# Shaping a minibinder against a RimM N-terminal domain-containing protein

We begin with an 89-residue minibinder that lays its fourth helix across the strands of our target, a RimM N-terminal domain-containing protein from Actinomycetota. Every structure and binding outcome here is computed; none is measured.

Here is the target: MTNNKSYLIGKLGKPHGLQGYQYINIDKYFRNIKLNDVSVEIKNHSFIIENFKSHLKDRNLIKFKHINSIEEAENNRDLDIYISGKYRSLKNKELLPWPGFFINYELKNGEILLDYFYSSNLILCNVKKNDEVFVVSYDKDNFFYEDDILNLTIN

And here is the starting binder: MISSVLLLTEEQIKQIQKYLNSSPEELKEAIERAKKYEATEEEKELAKKYQKKLKEAKNEKEAAVNAHALKRLIIKAAVKLDEIEKKNQ

Modelled complex:
């Protein structure tokens, strides 16, 4: 089953250098993930990521295929960037998918993943069950992902 | 009253603040509001549970989970009090 919904992952910043790189404020989940060849959407136009790398401690640079000048990068400044839900089924078995794909997602026993947030290097979730909300870390101790289905392992 | 269950030391408040993006003033204000809310026995038990788990946390993950759980109870109590007061005037 293909999920074609678009999910906000960040906002583009000013150009960096002369070759089409620019800054990006991106969800912390993606900061250290290889994004080469991933298709994203900016203002209803599709772009393919050519390079994505860290720059200084808390910033990232992104380069899109066919955006090769400072002027071209400037056209995307301050615009929101989205990822397709088709990337929910990434083949890296060592990671859970980005939790942003699962906002308001119903888990096996009727729990609902309401949202997620960061606490230092941890990803935490608010999960609702029977009108109660509890906090659980978003990791393989508490979740497993198989066949495009996310479930809790705690119960 | 949730205030009797949330007799938080300054050290416990600092622990909660460590894992939050809110200012110390915002957290203290929410705690003062929550103190005026009369909690159910179930809510009191839950607050005691998270306070104990935070005190006994063995690692950063356990501390963060329970600090955020406690924050949620504090905010929920403050919101419930605001709703009660809105209905009264």
């Amino acid at each position: 089953m293909t999920n074609n919904k678009s999910y906000l992952i960040g906002k583009l910043g000013k150009p960096h250098g002369l070759q089409g790189y620019q800054y990006i404020n991106i969800d912390k989940y993606f900061r250290n993930i290889k994004l080469n060849d991933v298709s994203v959407e900016i203002k209803n136009h599709s772009f393919i990521i050519e390079n994505f790398k860290s720059h200084l401690k808390d910033r990232n640079l992104i380069k899109f295929k066919h955006i090769n000048s400072i002027e071209e990068a400037e056209n995307n400044r301050d615009l929101d960037i989205y990822i397709s839900g088709k990337y929910r089924s990434l083949k890296n078995k060592e990671l859970l998918p980005w939790p942003g794909f699962f906002i308001n997602y119903e888990l096996k026993n009727g729990e609902i993943l309401l949202d997620y947030f960061y606490s230092s290097n941890l990803i935490l979730c608010n999960v609702k069950k029977n009108d109660e909300v509890f906090v659980v870390s978003y990791d393989k101790d508490n979740f497993f992902y198989e066949d495009d289905i996310l479930n809790l392992t705690i119960n | 009253m949730i205030s009797s269950v949330l007799l938080l030391t300054e050290e416990q408040i600092k622990q909660i603040q460590k894992y939050l993006n809110s200012s110390p003033e915002e957290l203290k204000e929410a705690i003062e509001r929550a103190k005026k809310y009369e909690a159910t026995e179930e809510e009191k038990e839950l607050a005691k549970k998270y306070q104990k788990k935070l005190k006994e946390a063995k690692n950063e993950k356990e501390a963060a989970v329970n600090a955020h759980a406690l924050k949620r109870l504090i905010i929920k109590a403050a919101v419930k009090l605001d709703e009660i007061e809105k209905k009264n005037q």

Follow helix 4 along the interface. The binder's Lys61 rests against target Leu122 and Ser137 and forms salt bridges with target Asp139 and Asp141. Next, the binder's Val65 meets target Val135, its His68 lies on target Phe117, Ser119 and Leu124, and its Arg72 reaches target Val133.

Each round makes a few swaps in the best binder so far, which we call the current lead.

## The middle of helix 4

In round one, Q12E/H68L is a large predicted loss for binding. The binder's Gln12, on helix 1, has no steady contact, whereas His68 sits centrally on target Phe117, Ser119 and Leu124. Leucine might seem suited to that largely hydrophobic patch, but the variant cannot be placed on the target with confidence. Losing a polar group at 68 is a plausible cause, though the two swaps are not separated.

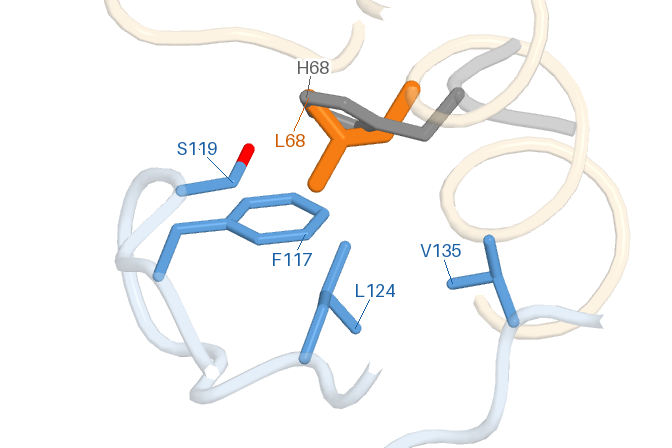
H68L beside target Phe117, Ser119, Leu124 and Val135, with the old side chain gray, the new one orange and target residues blue. Dashes in these pictures mark polar contacts in a single prediction; some don't hold up in repeat predictions, and the text doesn't count them.

Round two sets Y19W/V65F against the starting design, and predicted binding comes out worse. The binder's Tyr19, on helix 1, only grazes target Ser119, while Val65 fits against target Val135. Both side chains grow, and no reliable pose emerges. Crowding is a reasonable guess.

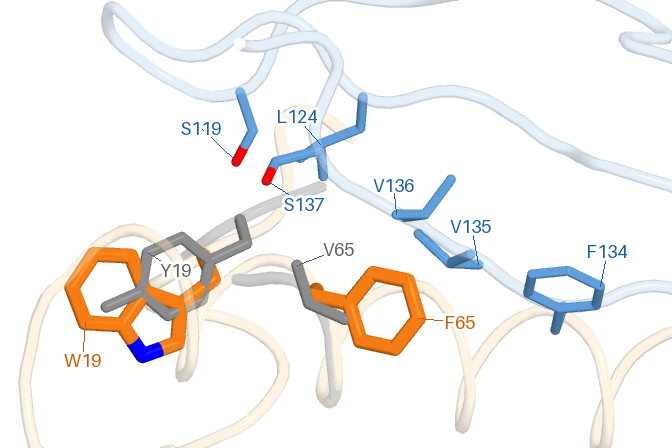
V65F and Y19W, laid onto the earlier pose, with target Ser119, Leu124 and Val135.

In round three, the sequence containing Y19T/A69I is predicted to bind more loosely. This time binder position 19 shrinks, while Ala69, which brushes target Val135 from helix 4, becomes a branched isoleucine. Again the pose is uncertain. Perhaps a light contact does not mean there is room to fill.

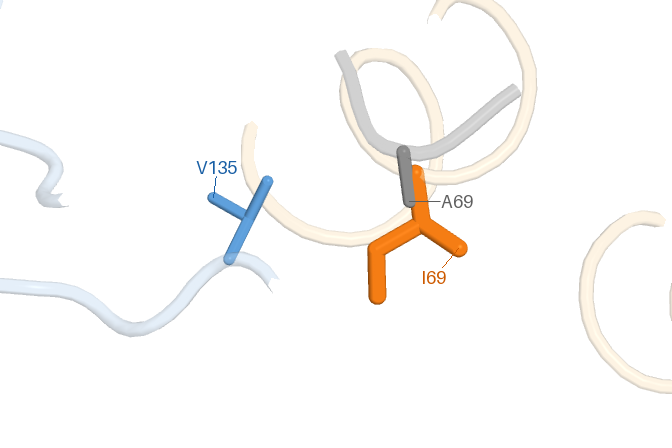
A69I beside target Val135.

Round four brings E60Q/V65L/A69F, whose predicted affinity is far lower than the starting design's. The binder's Glu60, at the fringe of target Ser120 and Leu122, loses its charge, and both residues facing target Val135 get larger. With no trustworthy pose, we can only suspect that the bulk holds helix 4 off the strands.

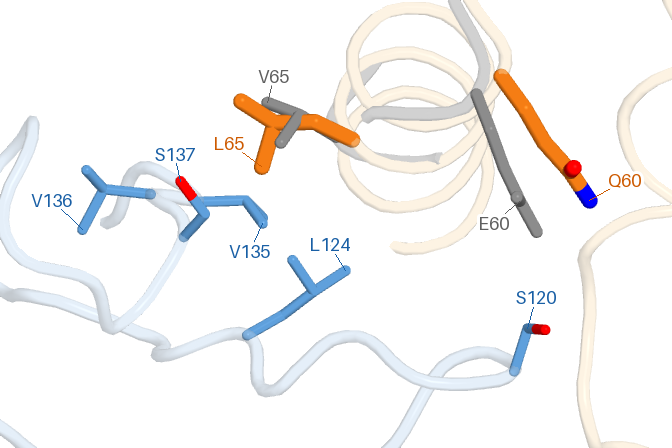
V65L and E60Q, laid onto the earlier pose, with target Ser120, Leu124, Val135 and Ser137.

## The loops and the interface rim

In round five, L8E/S23P/A69S likely makes a tighter binder, according to the prediction, and all three swaps enter the current lead. Binder loop positions 8 and 23 have no steady target contact before or after. Ser69 stays small and skims target Val135, as alanine does. Elsewhere, the binder's Asn21 gains a hydrogen bond to the backbone of target Tyr118. Helix 1 may be settling differently, but we cannot say which swap is responsible.

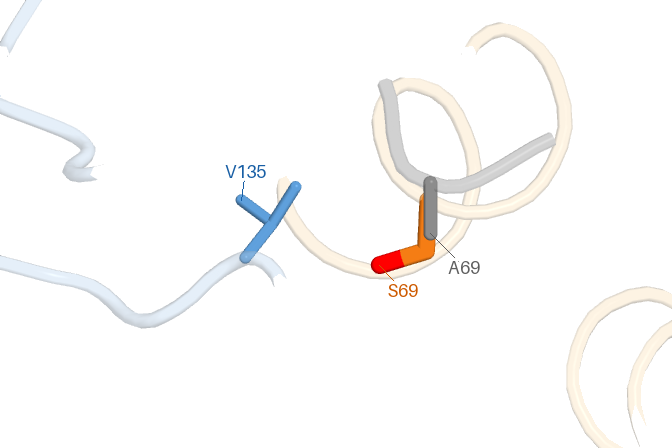
A69S beside target Val135.

In round six, K18E/K71L seems to leave predicted affinity about where it is, so we keep the current lead. These binder positions, on helices 1 and 4, make no lasting target contact in either form, which may be why they tolerate changes of charge. A hydrogen bond from the backbone of binder Tyr19 to target Ser119 disappears at no evident cost.

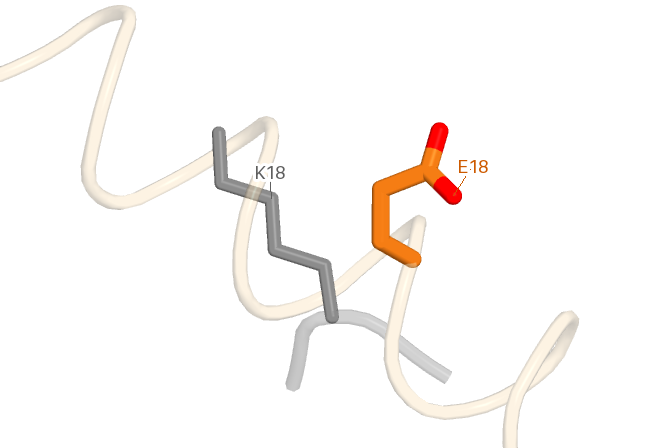
K18E, with no target residue close enough to be drawn.

## Along helix 4, from the aspartates to Val133

Round seven, K61L/R72F, is a heavy loss for modelled binding. Both swaps trade a positive charge for a hydrophobic group. Leucine cannot replace the binder's Lys61 in its salt bridges to target Asp139 and Asp141, and phenylalanine puts a rigid ring where Arg72 meets target Val133. The variant has no dependable pose. The missing salt bridges are a natural suspect, though the ring may contribute.

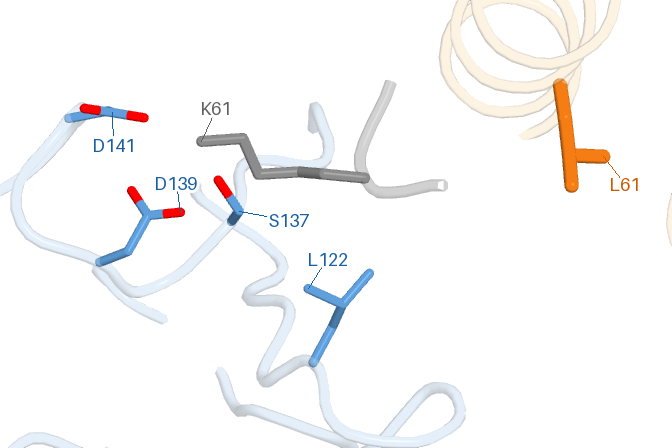
K61L, laid onto the earlier pose, with target Leu122, Ser137, Asp139 and Asp141.

Round eight compares N21D/R72E with the current lead, and the prediction is weaker binding. The binder's Asn21 donates a hydrogen bond to the backbone of target Tyr118. Aspartate has no such donor, and merely grazes target Tyr118, Ser119 and Ser120. Binder Glu72 gives up the packing on target Val133 and only brushes target Asn126 and Val135. Both positions lose a contact, so either could matter.

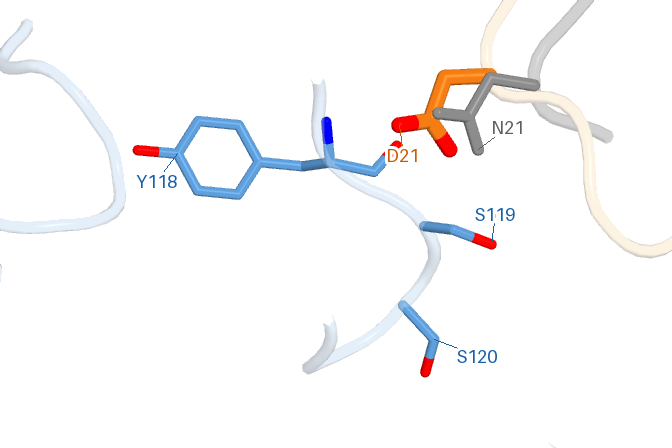
N21D beside target Tyr118, Ser119 and Ser120.

In round nine, the sequence containing H68N/R72L is predicted to bind more tightly, and it becomes the current lead. The binder's Asn68 keeps histidine's packing on target Phe117, Leu124 and Val135, while dropping a hydrogen bond that histidine makes to target Ser119 in the outgoing lead. Leu72 keeps the contact with target Val133, now pairing one aliphatic side chain with another.

Nearby, binder Lys76 gains a hydrogen bond to the backbone of target Val133, although binder Asn21 loses its bond to target Tyr118. A better fit around that valine may explain the gain, but the credit belongs to the pair of swaps.

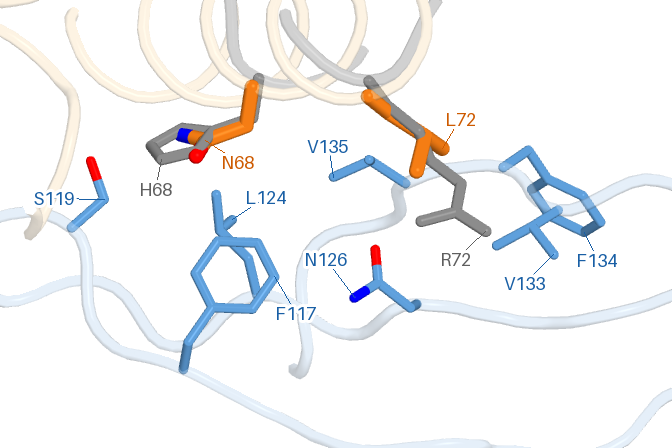
H68N and R72L with target Phe117, Ser119, Leu124, Val133 and Val135.

## The patch around target Leu122

Round ten is N21M/K61S/A64N, and its affinity, as modelled, is far below the current lead's. The binder's Asn21 now only brushes target Tyr118, so it has little contact to lose. Serine at 61, however, is short and uncharged, a poor partner for target Asp139 and Asp141. Asparagine also adds bulk where binder Ala64 lightly meets target Ser119, Leu122 and Leu124. No convincing pose remains.

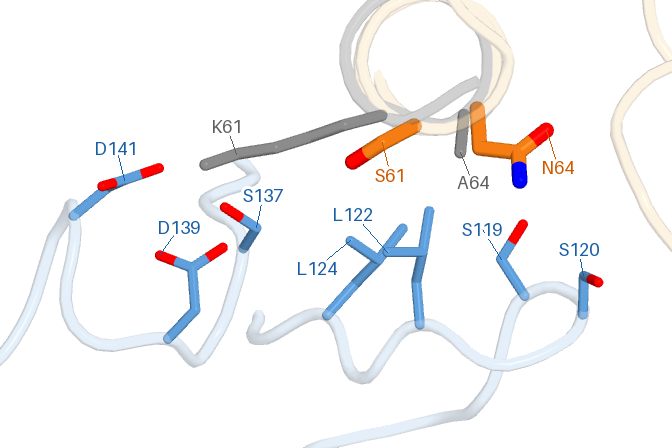
K61S and A64N, laid onto the earlier pose, with target Ser119, Leu122, Leu124, Asp139 and Asp141.

In round eleven, K61Q/A64N is expected to make a much looser binder. Glutamine restores some of lysine's reach but none of its charge, and the pose is again unresolved. Binder Asn21 is untouched here, so a large drop does not require changing it. Because A64N appears in both rounds, we cannot separate lost salt bridges from crowding at 64.

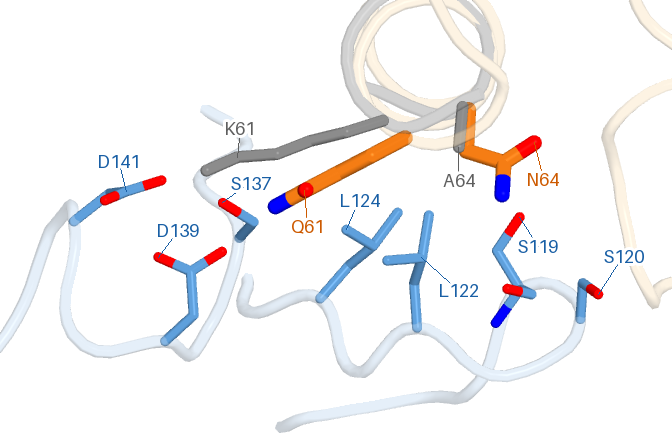
K61Q and A64N, laid onto the earlier pose, with target Leu122, Leu124, Ser137, Asp139 and Asp141.

In round twelve, A64F/N68A seems to diminish predicted affinity sharply. The binder's Phe64 does make fuller contact than alanine, lying against target Ser119, Ser120 and Leu122. But Ala68 keeps only target Phe117 and Val135, letting go of Leu124, and binder Lys61 comes off target Ser137. The ring may be propping the helix up while the smaller residue leaves a gap at its center.

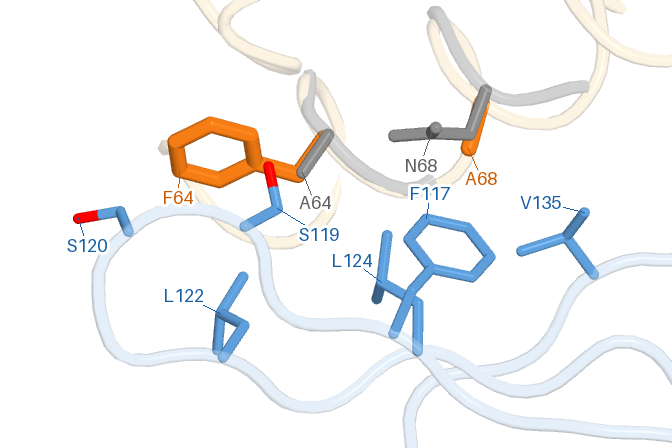
N68A and A64F with target Phe117, Ser119, Ser120, Leu122, Leu124 and Val135.

Round thirteen, E60F/S69Y, is a major loss for computed binding, and the binder adopts a different pose. Its Glu60 lightly touches target Ser120 and Leu122, whereas Phe60 finds no steady partner. Tyr69 leaves target Val135 and ends up grazing target Asn155. As with isoleucine and phenylalanine, a large residue at 69 appears hard to accommodate.

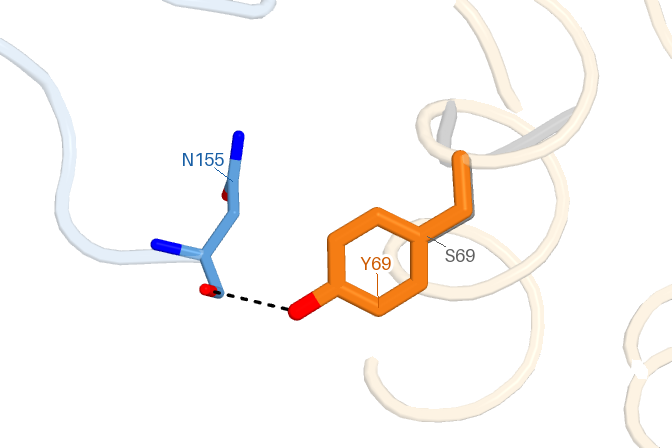
S69Y near target Asn155, with the old binder laid onto the new pose.

Round fourteen puts N21S/K61R/L72K against the current lead, and predicted binding is far worse, with no well-defined pose. Binder position 21 has only its light touch on target Tyr118 at stake. Arginine preserves the charge at 61, but its broad tip may not fit as lysine does between target Ser137 and the aspartates. Lys72 also replaces leucine's hydrophobic contact with target Val133 with a flexible, charged chain. We therefore cannot judge arginine on its own.

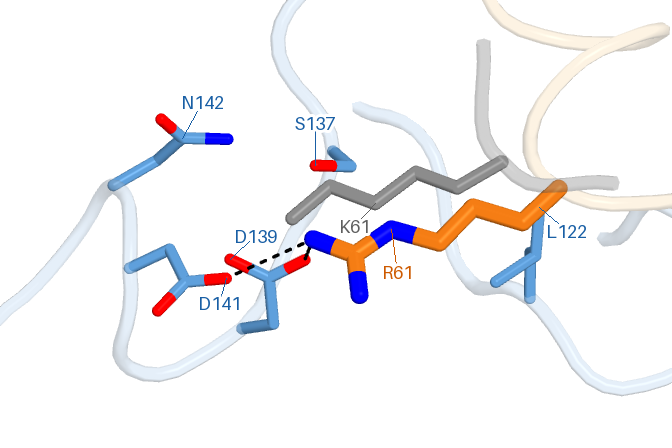
K61R with target Leu122, Ser137, Asp139, Asp141 and Asn142.

## The N-terminal loop and helix 1

In round fifteen, the sequence containing I2S/L7K is predicted to bind much more tightly, and it takes over as the current lead. Neither of the original binder loop residues has a steady target contact, and Ser2 still has none. Lys7, though, hydrogen-bonds to the backbone of target Asn130 and rests on Asp131, an acidic neighbor that should suit its charge.

The pose shifts too. Binder Glu8, carried since round five, now forms a backbone-to-backbone hydrogen bond with target Asp131 and another bond to the backbone of target Val133. Binder Ile13 settles on target Lys128, while the bond from binder Tyr19 to target Ser119 is lost. The loop appears to have become a second anchor, although neither swap is tested alone.

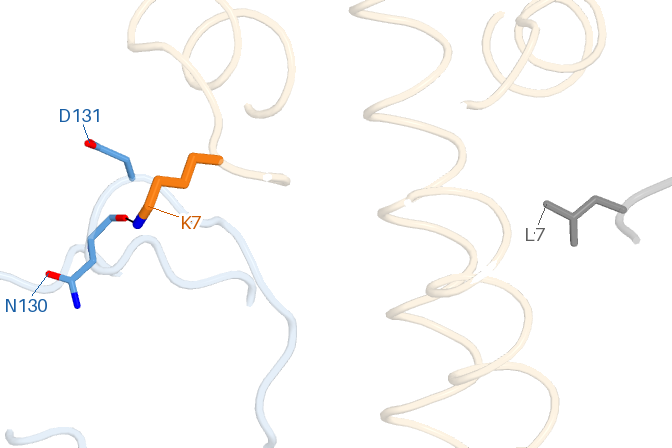
L7K with target Asn130 and Asp131, with the old binder laid onto the new pose.

Round sixteen brings L20K/S69N, and its predicted affinity is far lower than the current lead's. Locally, the contacts look attractive. On helix 1, binder Leu20 lies against target Asp115 and Asn126, and its replacement, Lys20, forms a salt bridge with Asp115 and meets target Phe117. Binder Asn69 packs against target Val135 and hydrogen-bonds to its backbone, and binder Lys76 gains a salt bridge to target Glu132.

But the pose shifts, taking away Lys7's packing on target Asp131 and Glu8's bonds to target Asp131 and Val133. The new contacts apparently fail to make up for loosening that loop.

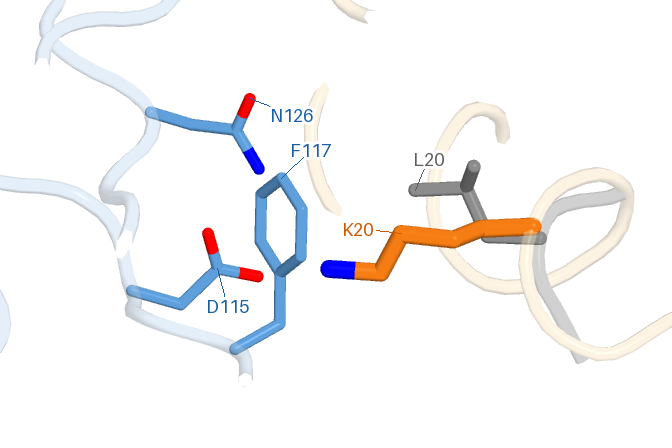
L20K with target Asp115, Phe117 and Asn126, with the old binder laid onto the new pose.

## What this target asks of a binder

The best design overall comes from round fifteen and carries I2S/L7K/L8E/S23P/H68N/A69S/R72L. It has a confidently modelled interface and is predicted to bind far better than the starting design.

Its sequence is: MSSSVLKETEEQIKQIQKYLNSPPEELKEAIERAKKYEATEEEKELAKKYQKKLKEAKNEKEAAVNANSLKLLIIKAAVKLDEIEKKNQ

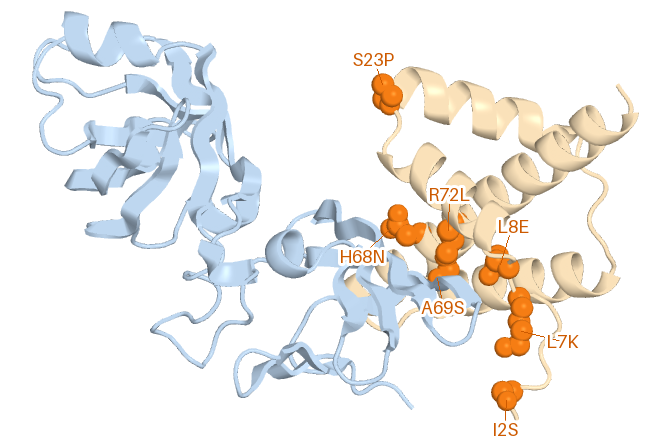
The whole final complex, with the target pale blue, the binder pale orange and side chains that differ from the start as orange spheres.

On the binder's helix 4, the predictions favor lysine at 61, facing target Asp139 and Asp141. Every replacement fares badly, though always alongside other swaps. They favor a medium-sized polar residue, asparagine, at 68 over target Phe117, Leu124 and Val135, paired with leucine at 72 on target Val133, Phe134 and Val135. At either end, binder Glu60 hydrogen-bonds to target Ser120, and binder Lys76 to the backbone of target Val133. Between them, compact residues are preferred: alanine at 64, valine at 65, and serine or alanine at 69.

The predictions also favor a second foothold, with binder Lys7 and Glu8 holding the target backbone at Asn130, Asp131 and Val133. Helix 1 supports it, with Ile13 on target Lys128 and Val133, Gln17 hydrogen-bonded to target Asn104, and Leu20 on target Asp115 and Asn126.

They argue against added bulk under helix 4, against giving up Lys61, and against any new contact that comes at the price of the loop's hold on the target backbone.